# Side-chain replacements in a minibinder against a YcfA family protein

The target was a bacterial YcfA family protein.

Target sequence: MGGPRKTRAVRAALLSKGFIADDTHHEMFWLVVEGRKTSIRTRISHGVAEYGDNLLALVARQAGLSKQELYRLIDCPMDAEKLKRLLVERGKVRL

Starting binder sequence: SDLDEIIDELEFIKTNFLFYIILRQNAQQEQGEEDEEQDQAEQKILQKMEEALRILKKLKAAQ

Predicted starting complex, target first:
Amino acid sequence: MGGPRKTRAVRAALLSKGFIADDTHHEMFWLVVEGRKTSIRTRISHGVAEYGDNLLALVARQAGLSKQELYRLIDCPMDAEKLKRLLVERGKVRL
Amino acid sequence: SDLDEIIDELEFIKTNFLFYIILRQNAQQEQGEEDEEQDQAEQKILQKMEEALRILKKLKAAQ
């Protein structure tokens, strides 16, 4: 798992795995768990067509994931429930 | 804790600054421009953010 991903694919993955786009700042995405915004948030720029390795590493950091886990999130093996479990285990999300 | 929230916010700001640096460097590389003074200033800012985070985490650990 490696290489760039289209910005739209990154955005779509975030939205499908429990993130919501901010109403007033459409580049900001917040993870929602059990109906509540968590402290997990990331910015996905509209002005960038592709996210390469170094940008994806930063997205992963903000999402509380390794880069490899972010690729699994984008490429579909990781679902929203697994994402929730990982972040709770890591103390990044409190229920 | 309040220290946890402050640390989280500073980590977020630092990471957003790294986004800025990467995008700026990519734009300058496409134009064939280099600015060593700006690069040095940005690295200095990053070092200060990292130092601030280390001190904050030390304060948290002493709680």

All structures and changes in binding were predicted computationally for each variant rather than measured.

## The hydrophobic face and its margins

The first design, F19W, counted as a loss for predicted binding. In the parent, here the starting sequence, Phe19 projected from the binder's first helix onto target Leu55, Leu58 and Val59. With tryptophan, the binder could not be placed reliably on the target, suggesting that the indole was too bulky for this aliphatic patch.

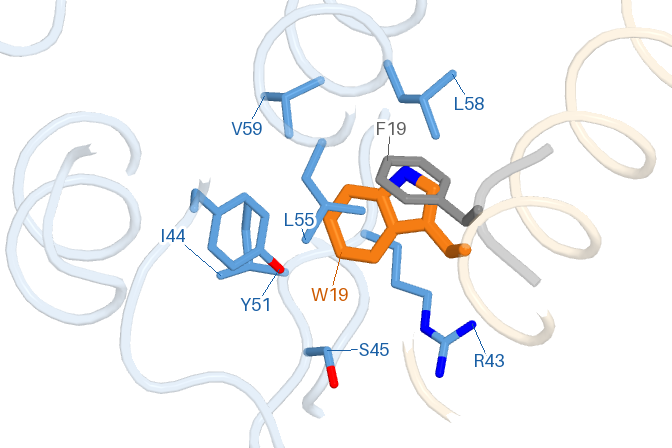
F19W, with the old side chain in gray, the new one in orange and target residues, including Leu55, Leu58 and Val59, in blue. Dashes in these pictures mark polar contacts in a single prediction; the text goes by what most predictions agree on, which may be fewer bonds.

The binder bearing E9S+L18A was predicted to hold the target less well than the parent. Binder Glu9 had formed a salt bridge with target Arg41, and binder Leu18 had rested against target Leu58. The shorter side chains removed a charge and some nonpolar surface together, so the uncertain placement that followed could not be assigned to either.

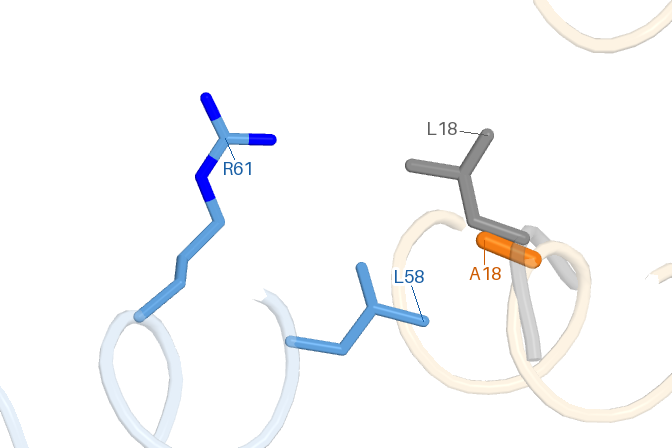
L18A beside target Leu58 and Arg61.

With F19L, the complex was expected to be less stable. The contacts of binder Phe19 with target Leu55, Leu58 and Val59 gave way to an ill-defined interface. Since leucine and tryptophan had both fared poorly, hydrophobicity alone seemed insufficient here, and the shorter, branched leucine may have lacked the reach or shape to span the patch.

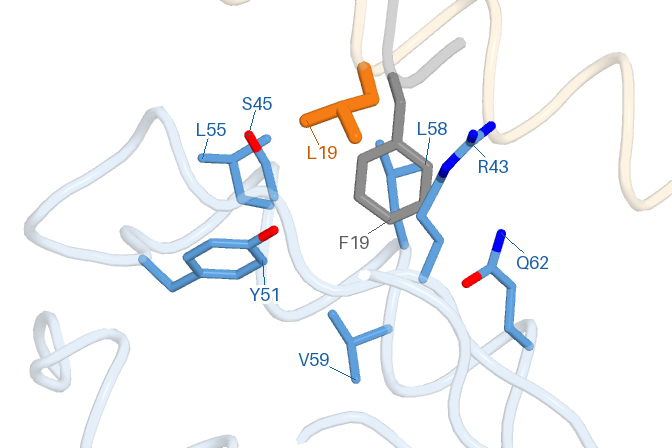
F19L among target residues including Leu55, Leu58, Val59 and Gln62.

I22S appeared to weaken binding in the prediction. Binder Ile22 had lain against Asn54 and Leu55 of the target helix, whereas the serine variant had no well-defined binding mode. A small hydroxyl side chain was probably a poor cover for the nonpolar surface of target Leu55.

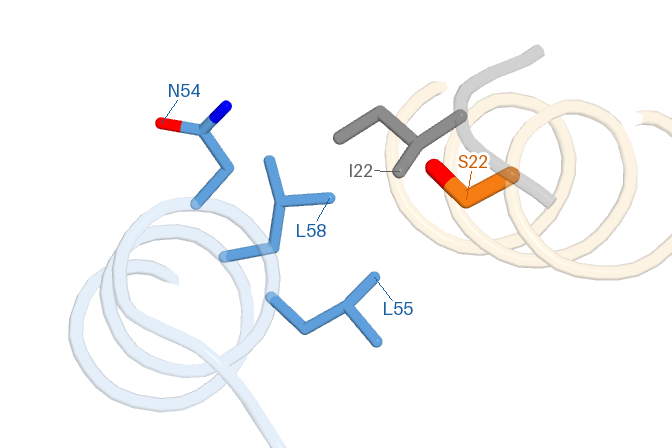
I22S opposite target Asn54, Leu55 and Leu58.

## The surface around target Gln62 and Arg41

T15W lowered the binder's computed affinity. In the parent, binder Thr15 sat against target Leu58 and Gln62, which lie about one turn apart on the target helix. No dependable arrangement emerged for the tryptophan variant, possibly because a large, rigid ring in the space of a threonine held the two helices apart.

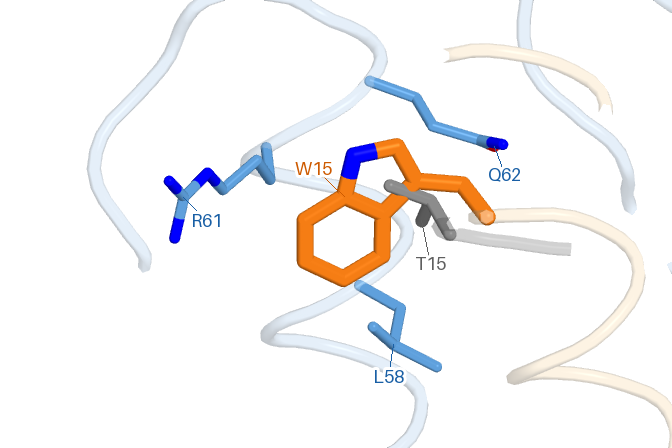
T15W facing target Leu58, Arg61 and Gln62.

F12W was roughly neutral for predicted binding. Binder Phe12 had contacted target Met28, Arg41 and Gln62, and the tryptophan kept these partners while also reaching target Thr42. This site, between the target's strands and its helix, apparently had room for a larger aromatic ring. The added contact brought no clear advantage, however, and the replacement was not carried forward.

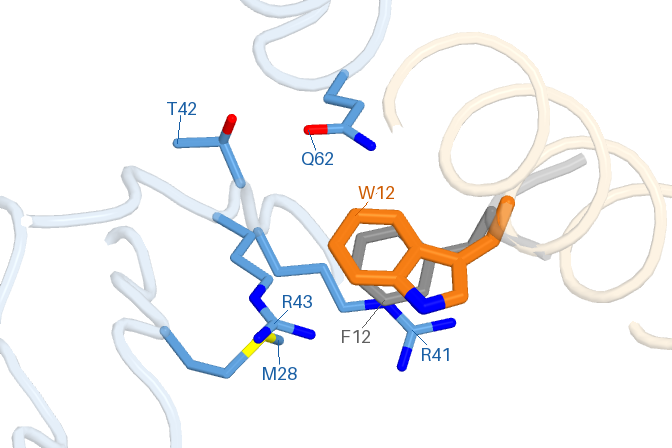
F12W with target Met28, Arg41, Thr42, Arg43 and Gln62.

The design carrying T15R+L18F was modelled as binding less tightly than the parent. Binder Thr15 and Leu18 had shared target Leu58, with the threonine also touching target Gln62, and after the double replacement the binder's position was uncertain. Both new side chains were larger, and the arginine would also have brought a positive charge near target Arg61. Crowding and repulsion were both plausible, but this design could not separate them.

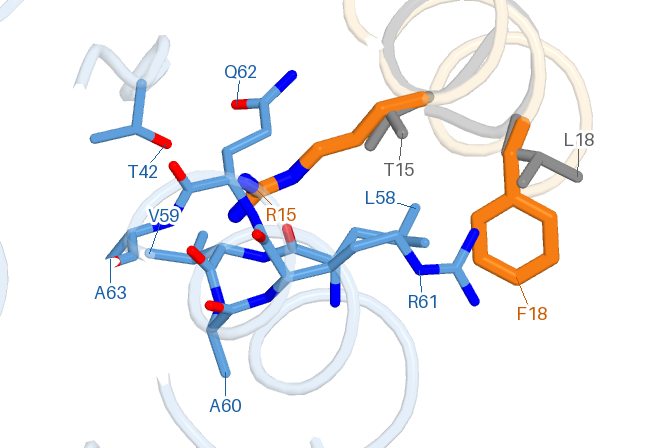
T15R+L18F superimposed on the parent's pose, near target residues including Leu58, Arg61 and Gln62.

Once the binder acquired E9F, the predicted stability of the complex fell. Phenylalanine could not reproduce the salt bridge between binder Glu9 and target Arg41, and the variant found no convincing seat on the target. Aromatic rings can stack against arginine, but nothing suggested that such an interaction made up for the lost charge pair.

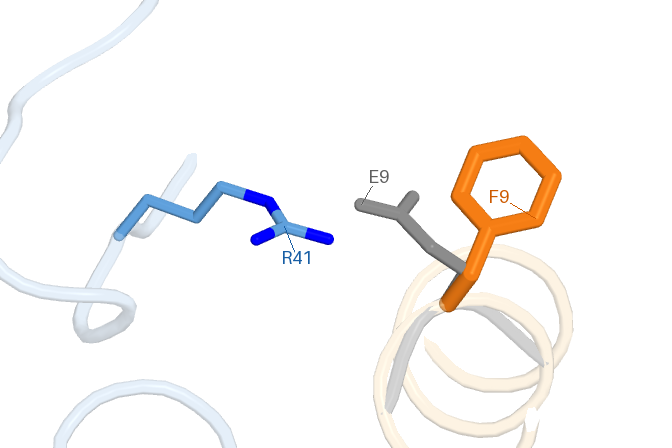
E9F superimposed on the parent's pose, beside target Arg41.

## Along the binder's first helix

N16S+L23H seemed detrimental to modelled binding. Binder Asn16 had formed a hydrogen bond with target Gln62, while binder Leu23 covered target Val48 and Leu55 at one end of the interface. The variant's contacts could not be established. Serine may have been too short to keep the hydrogen bond, or histidine too polar for its aliphatic neighbors; neither replacement was examined alone.

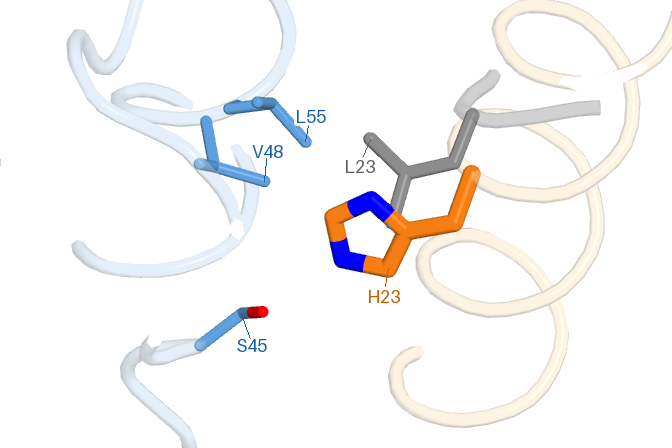
L23H near target Ser45, Val48 and Leu55.

L18F on its own made the design a weaker predicted binder. The contact between binder Leu18 and target Leu58 was not succeeded by any reliable arrangement, perhaps because a flat ring fitted that surface less well than a leucine. This replacement was therefore unfavorable even without T15R, which left the arginine's share in the earlier paired result unknown.

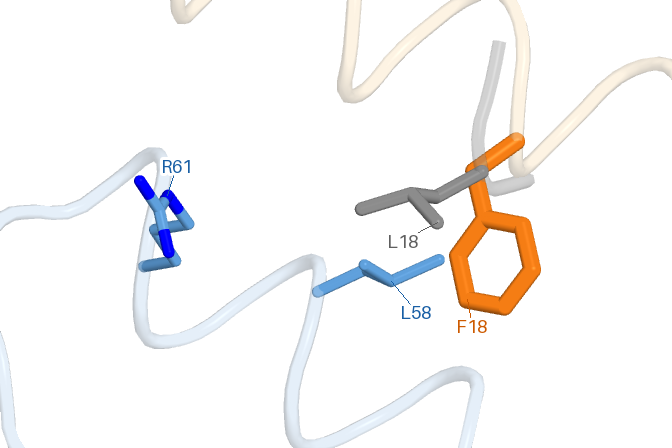
L18F beside target Leu58 and Arg61.

E9I was a setback for computed binding. It removed the salt bridge from binder Glu9 to target Arg41 and left the orientation of the binder unresolved. Serine (as part of a pair), phenylalanine and isoleucine differ widely in size and polarity, so the missing negative charge was the simplest explanation common to all three.

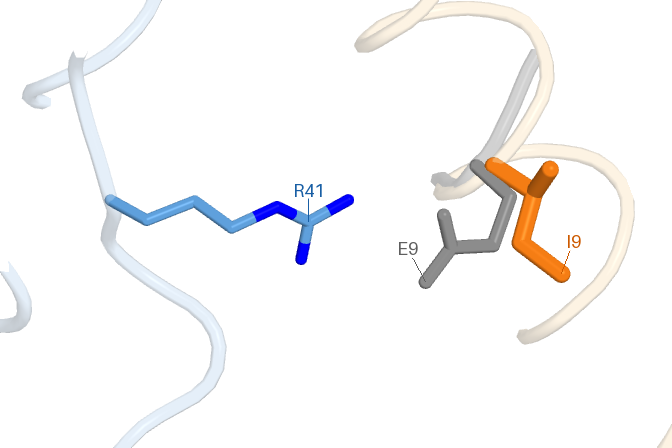
E9I superimposed on the parent's pose, beside target Arg41.

The binder with E11D+F19M was predicted to adhere to the target better than the parent. Binder Glu11 had made no persistent contact, but the shorter Asp11 formed a salt bridge with target Arg61. Binder Met19 retained the phenylalanine's contacts with target Leu55, Leu58 and Val59 and extended to Gln62. A flexible, unbranched chain may have adapted to this patch in a way that tryptophan and leucine could not. Because the replacements arrived together, the gain could not be credited to either one, and both were carried forward in the new parent.

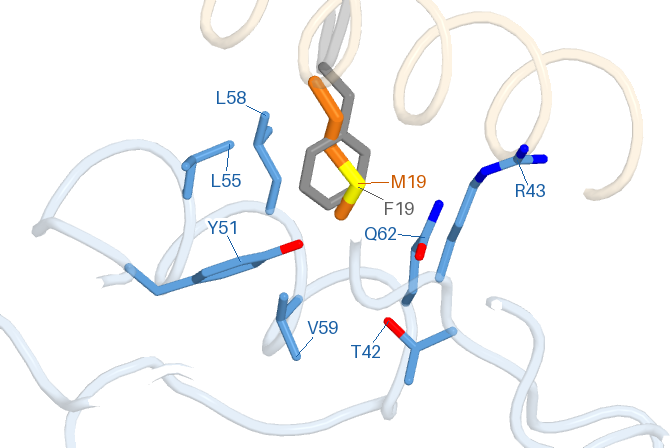
F19M among target residues including Leu55, Leu58, Val59 and Gln62.

## The second helix, away from the contact surface

With K57D added to this parent, the complex was expected to be more stable. Position 57 lay on the binder's second helix, and neither lysine nor aspartate made a lasting contact with the target. Elsewhere, binder Thr15 gained packing against target Arg61 and a hydrogen bond to target Gln62. A more negative binder might have suited this arginine-rich site, but the contacts did not explain how the distant change acted. The design with E11D+F19M+K57D became the parent.

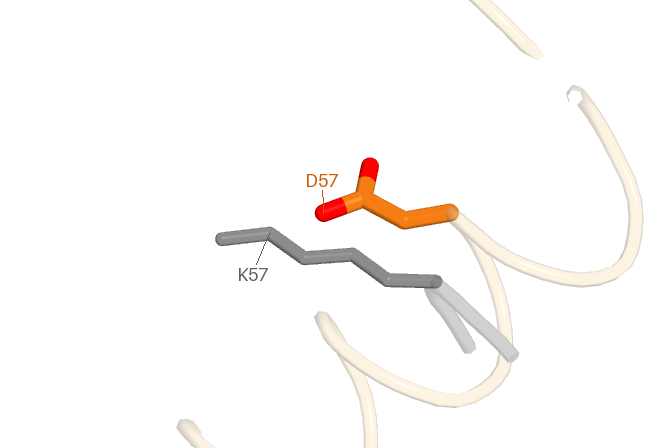
K57D on the binder, with no target residue near enough to be shown.

## The central contacts and the flanking arginines

F12I appeared to impair predicted binding severely. The ring of binder Phe12 had lain against target Met28, Arg41 and Gln62, and with isoleucine the complex had no trustworthy geometry. Given that tryptophan had been tolerated in the starting sequence, the site probably favored a broad aromatic face, which a short, β-branched side chain could not supply.

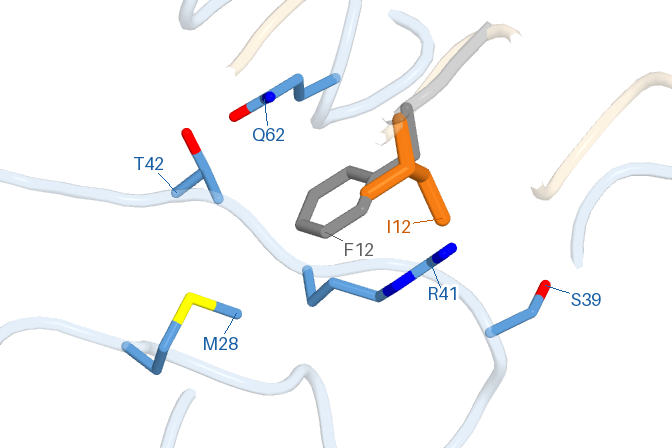
F12I superimposed on the parent's pose, near target residues including Met28, Arg41 and Gln62.

D11W+L18W rendered the binder far less potent in the prediction. Binder Asp11 had paired with target Arg61 and binder Leu18 had touched target Leu58, whereas the variant could not be positioned with any certainty. Loss of the salt bridge, the bulk of two indoles, or both could have been responsible. The result was consistent with the earlier designs in which alanine or phenylalanine had replaced binder Leu18.

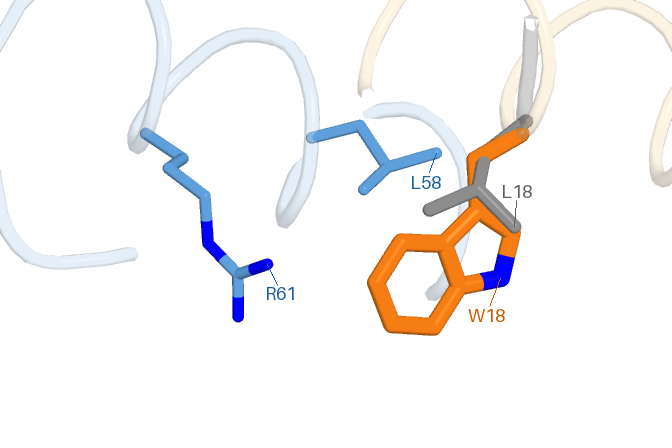
L18W beside target Leu58 and Arg61.

F12M+M19Q amounted to a large loss of modelled affinity. In the parent, binder Phe12 covered target Met28, Arg41 and Gln62, and binder Met19 covered target Leu55, Leu58, Val59 and Gln62. No clear binding mode remained after the change. Methionine removed the aromatic ring from the first site, while glutamine, although similar in length to methionine, offered a polar amide to the largely aliphatic second site. Their separate costs were not resolved.

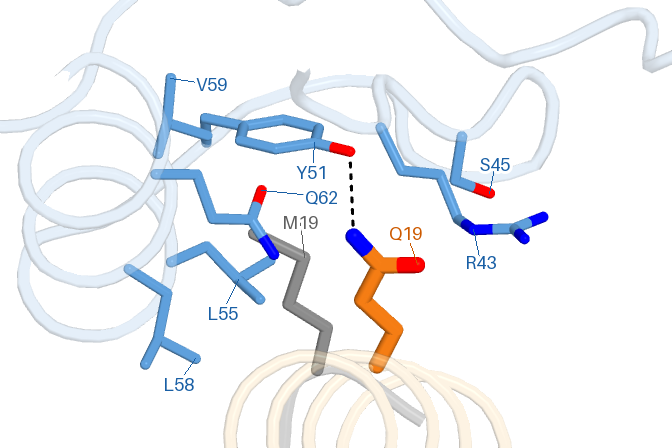
M19Q among target residues including Leu55, Leu58, Val59 and Gln62.

The binder bearing N16D was predicted to hold the target more firmly than the parent. Binder Asp16 preserved the asparagine's hydrogen bond to target Gln62, and it also lay against target Arg43 and formed a salt bridge with it. The hydrogen bond between binder Thr15 and target Gln62 was lost, a cost that the new charge pair apparently outweighed. Aspartate is almost identical in shape to asparagine, which probably allowed it to add a charge with little disturbance to the fit. The replacement was kept.

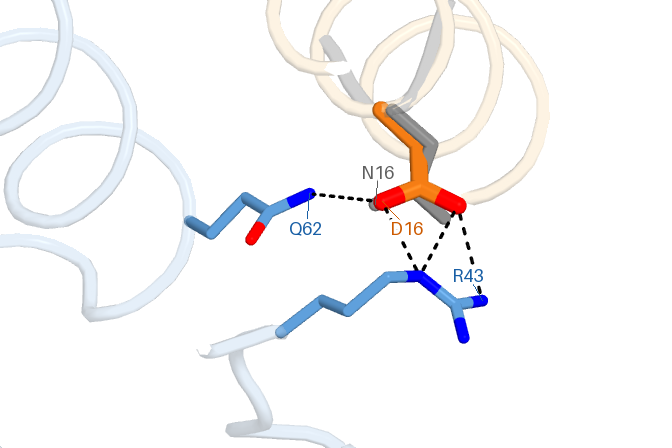
N16D beside target Arg43 and Gln62.

## The interface as a whole

The best design overall carried E11D+N16D+F19M+K57D. It was predicted to bind far better than the starting sequence, and its interface was modelled with confidence.

Final binder sequence: SDLDEIIDELDFIKTDFLMYIILRQNAQQEQGEEDEEQDQAEQKILQKMEEALRILDKLKAAQ

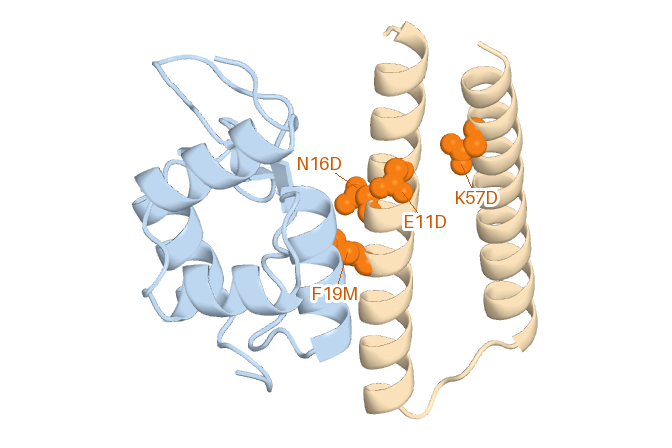
The final complex, with the target in pale blue, the binder in pale orange and the side chains changed by E11D+N16D+F19M+K57D as orange spheres.

The predictions favored a binder helix that combined a closely fitted nonpolar face with acidic side chains directed at the target's arginines. Binder Glu9, Asp11 and Asp16 paired with target Arg41, Arg61 and Arg43, respectively. Single replacements supported the charges at positions 9 and 16, whereas position 11 was only ever changed together with another. Aspartate was also preferred to lysine at binder position 57, although it made no direct contact.

On the nonpolar face, the predictions favored an aromatic ring at binder position 12, against target Met28, Arg41 and Gln62, and a compact threonine at position 15. Binder Leu18, Met19, Ile22 and Leu23 together covered target Val48, Leu55, Leu58 and Val59, with the benefit of methionine seen only alongside Asp11. The changes to avoid were added bulk at positions 15, 18 and 19, a branched aliphatic residue at 12 or 19, loss of the acid at 9, and a small polar residue at 22. Paired replacements suggested, less firmly, that polar side chains were also unsuitable at positions 19 and 23.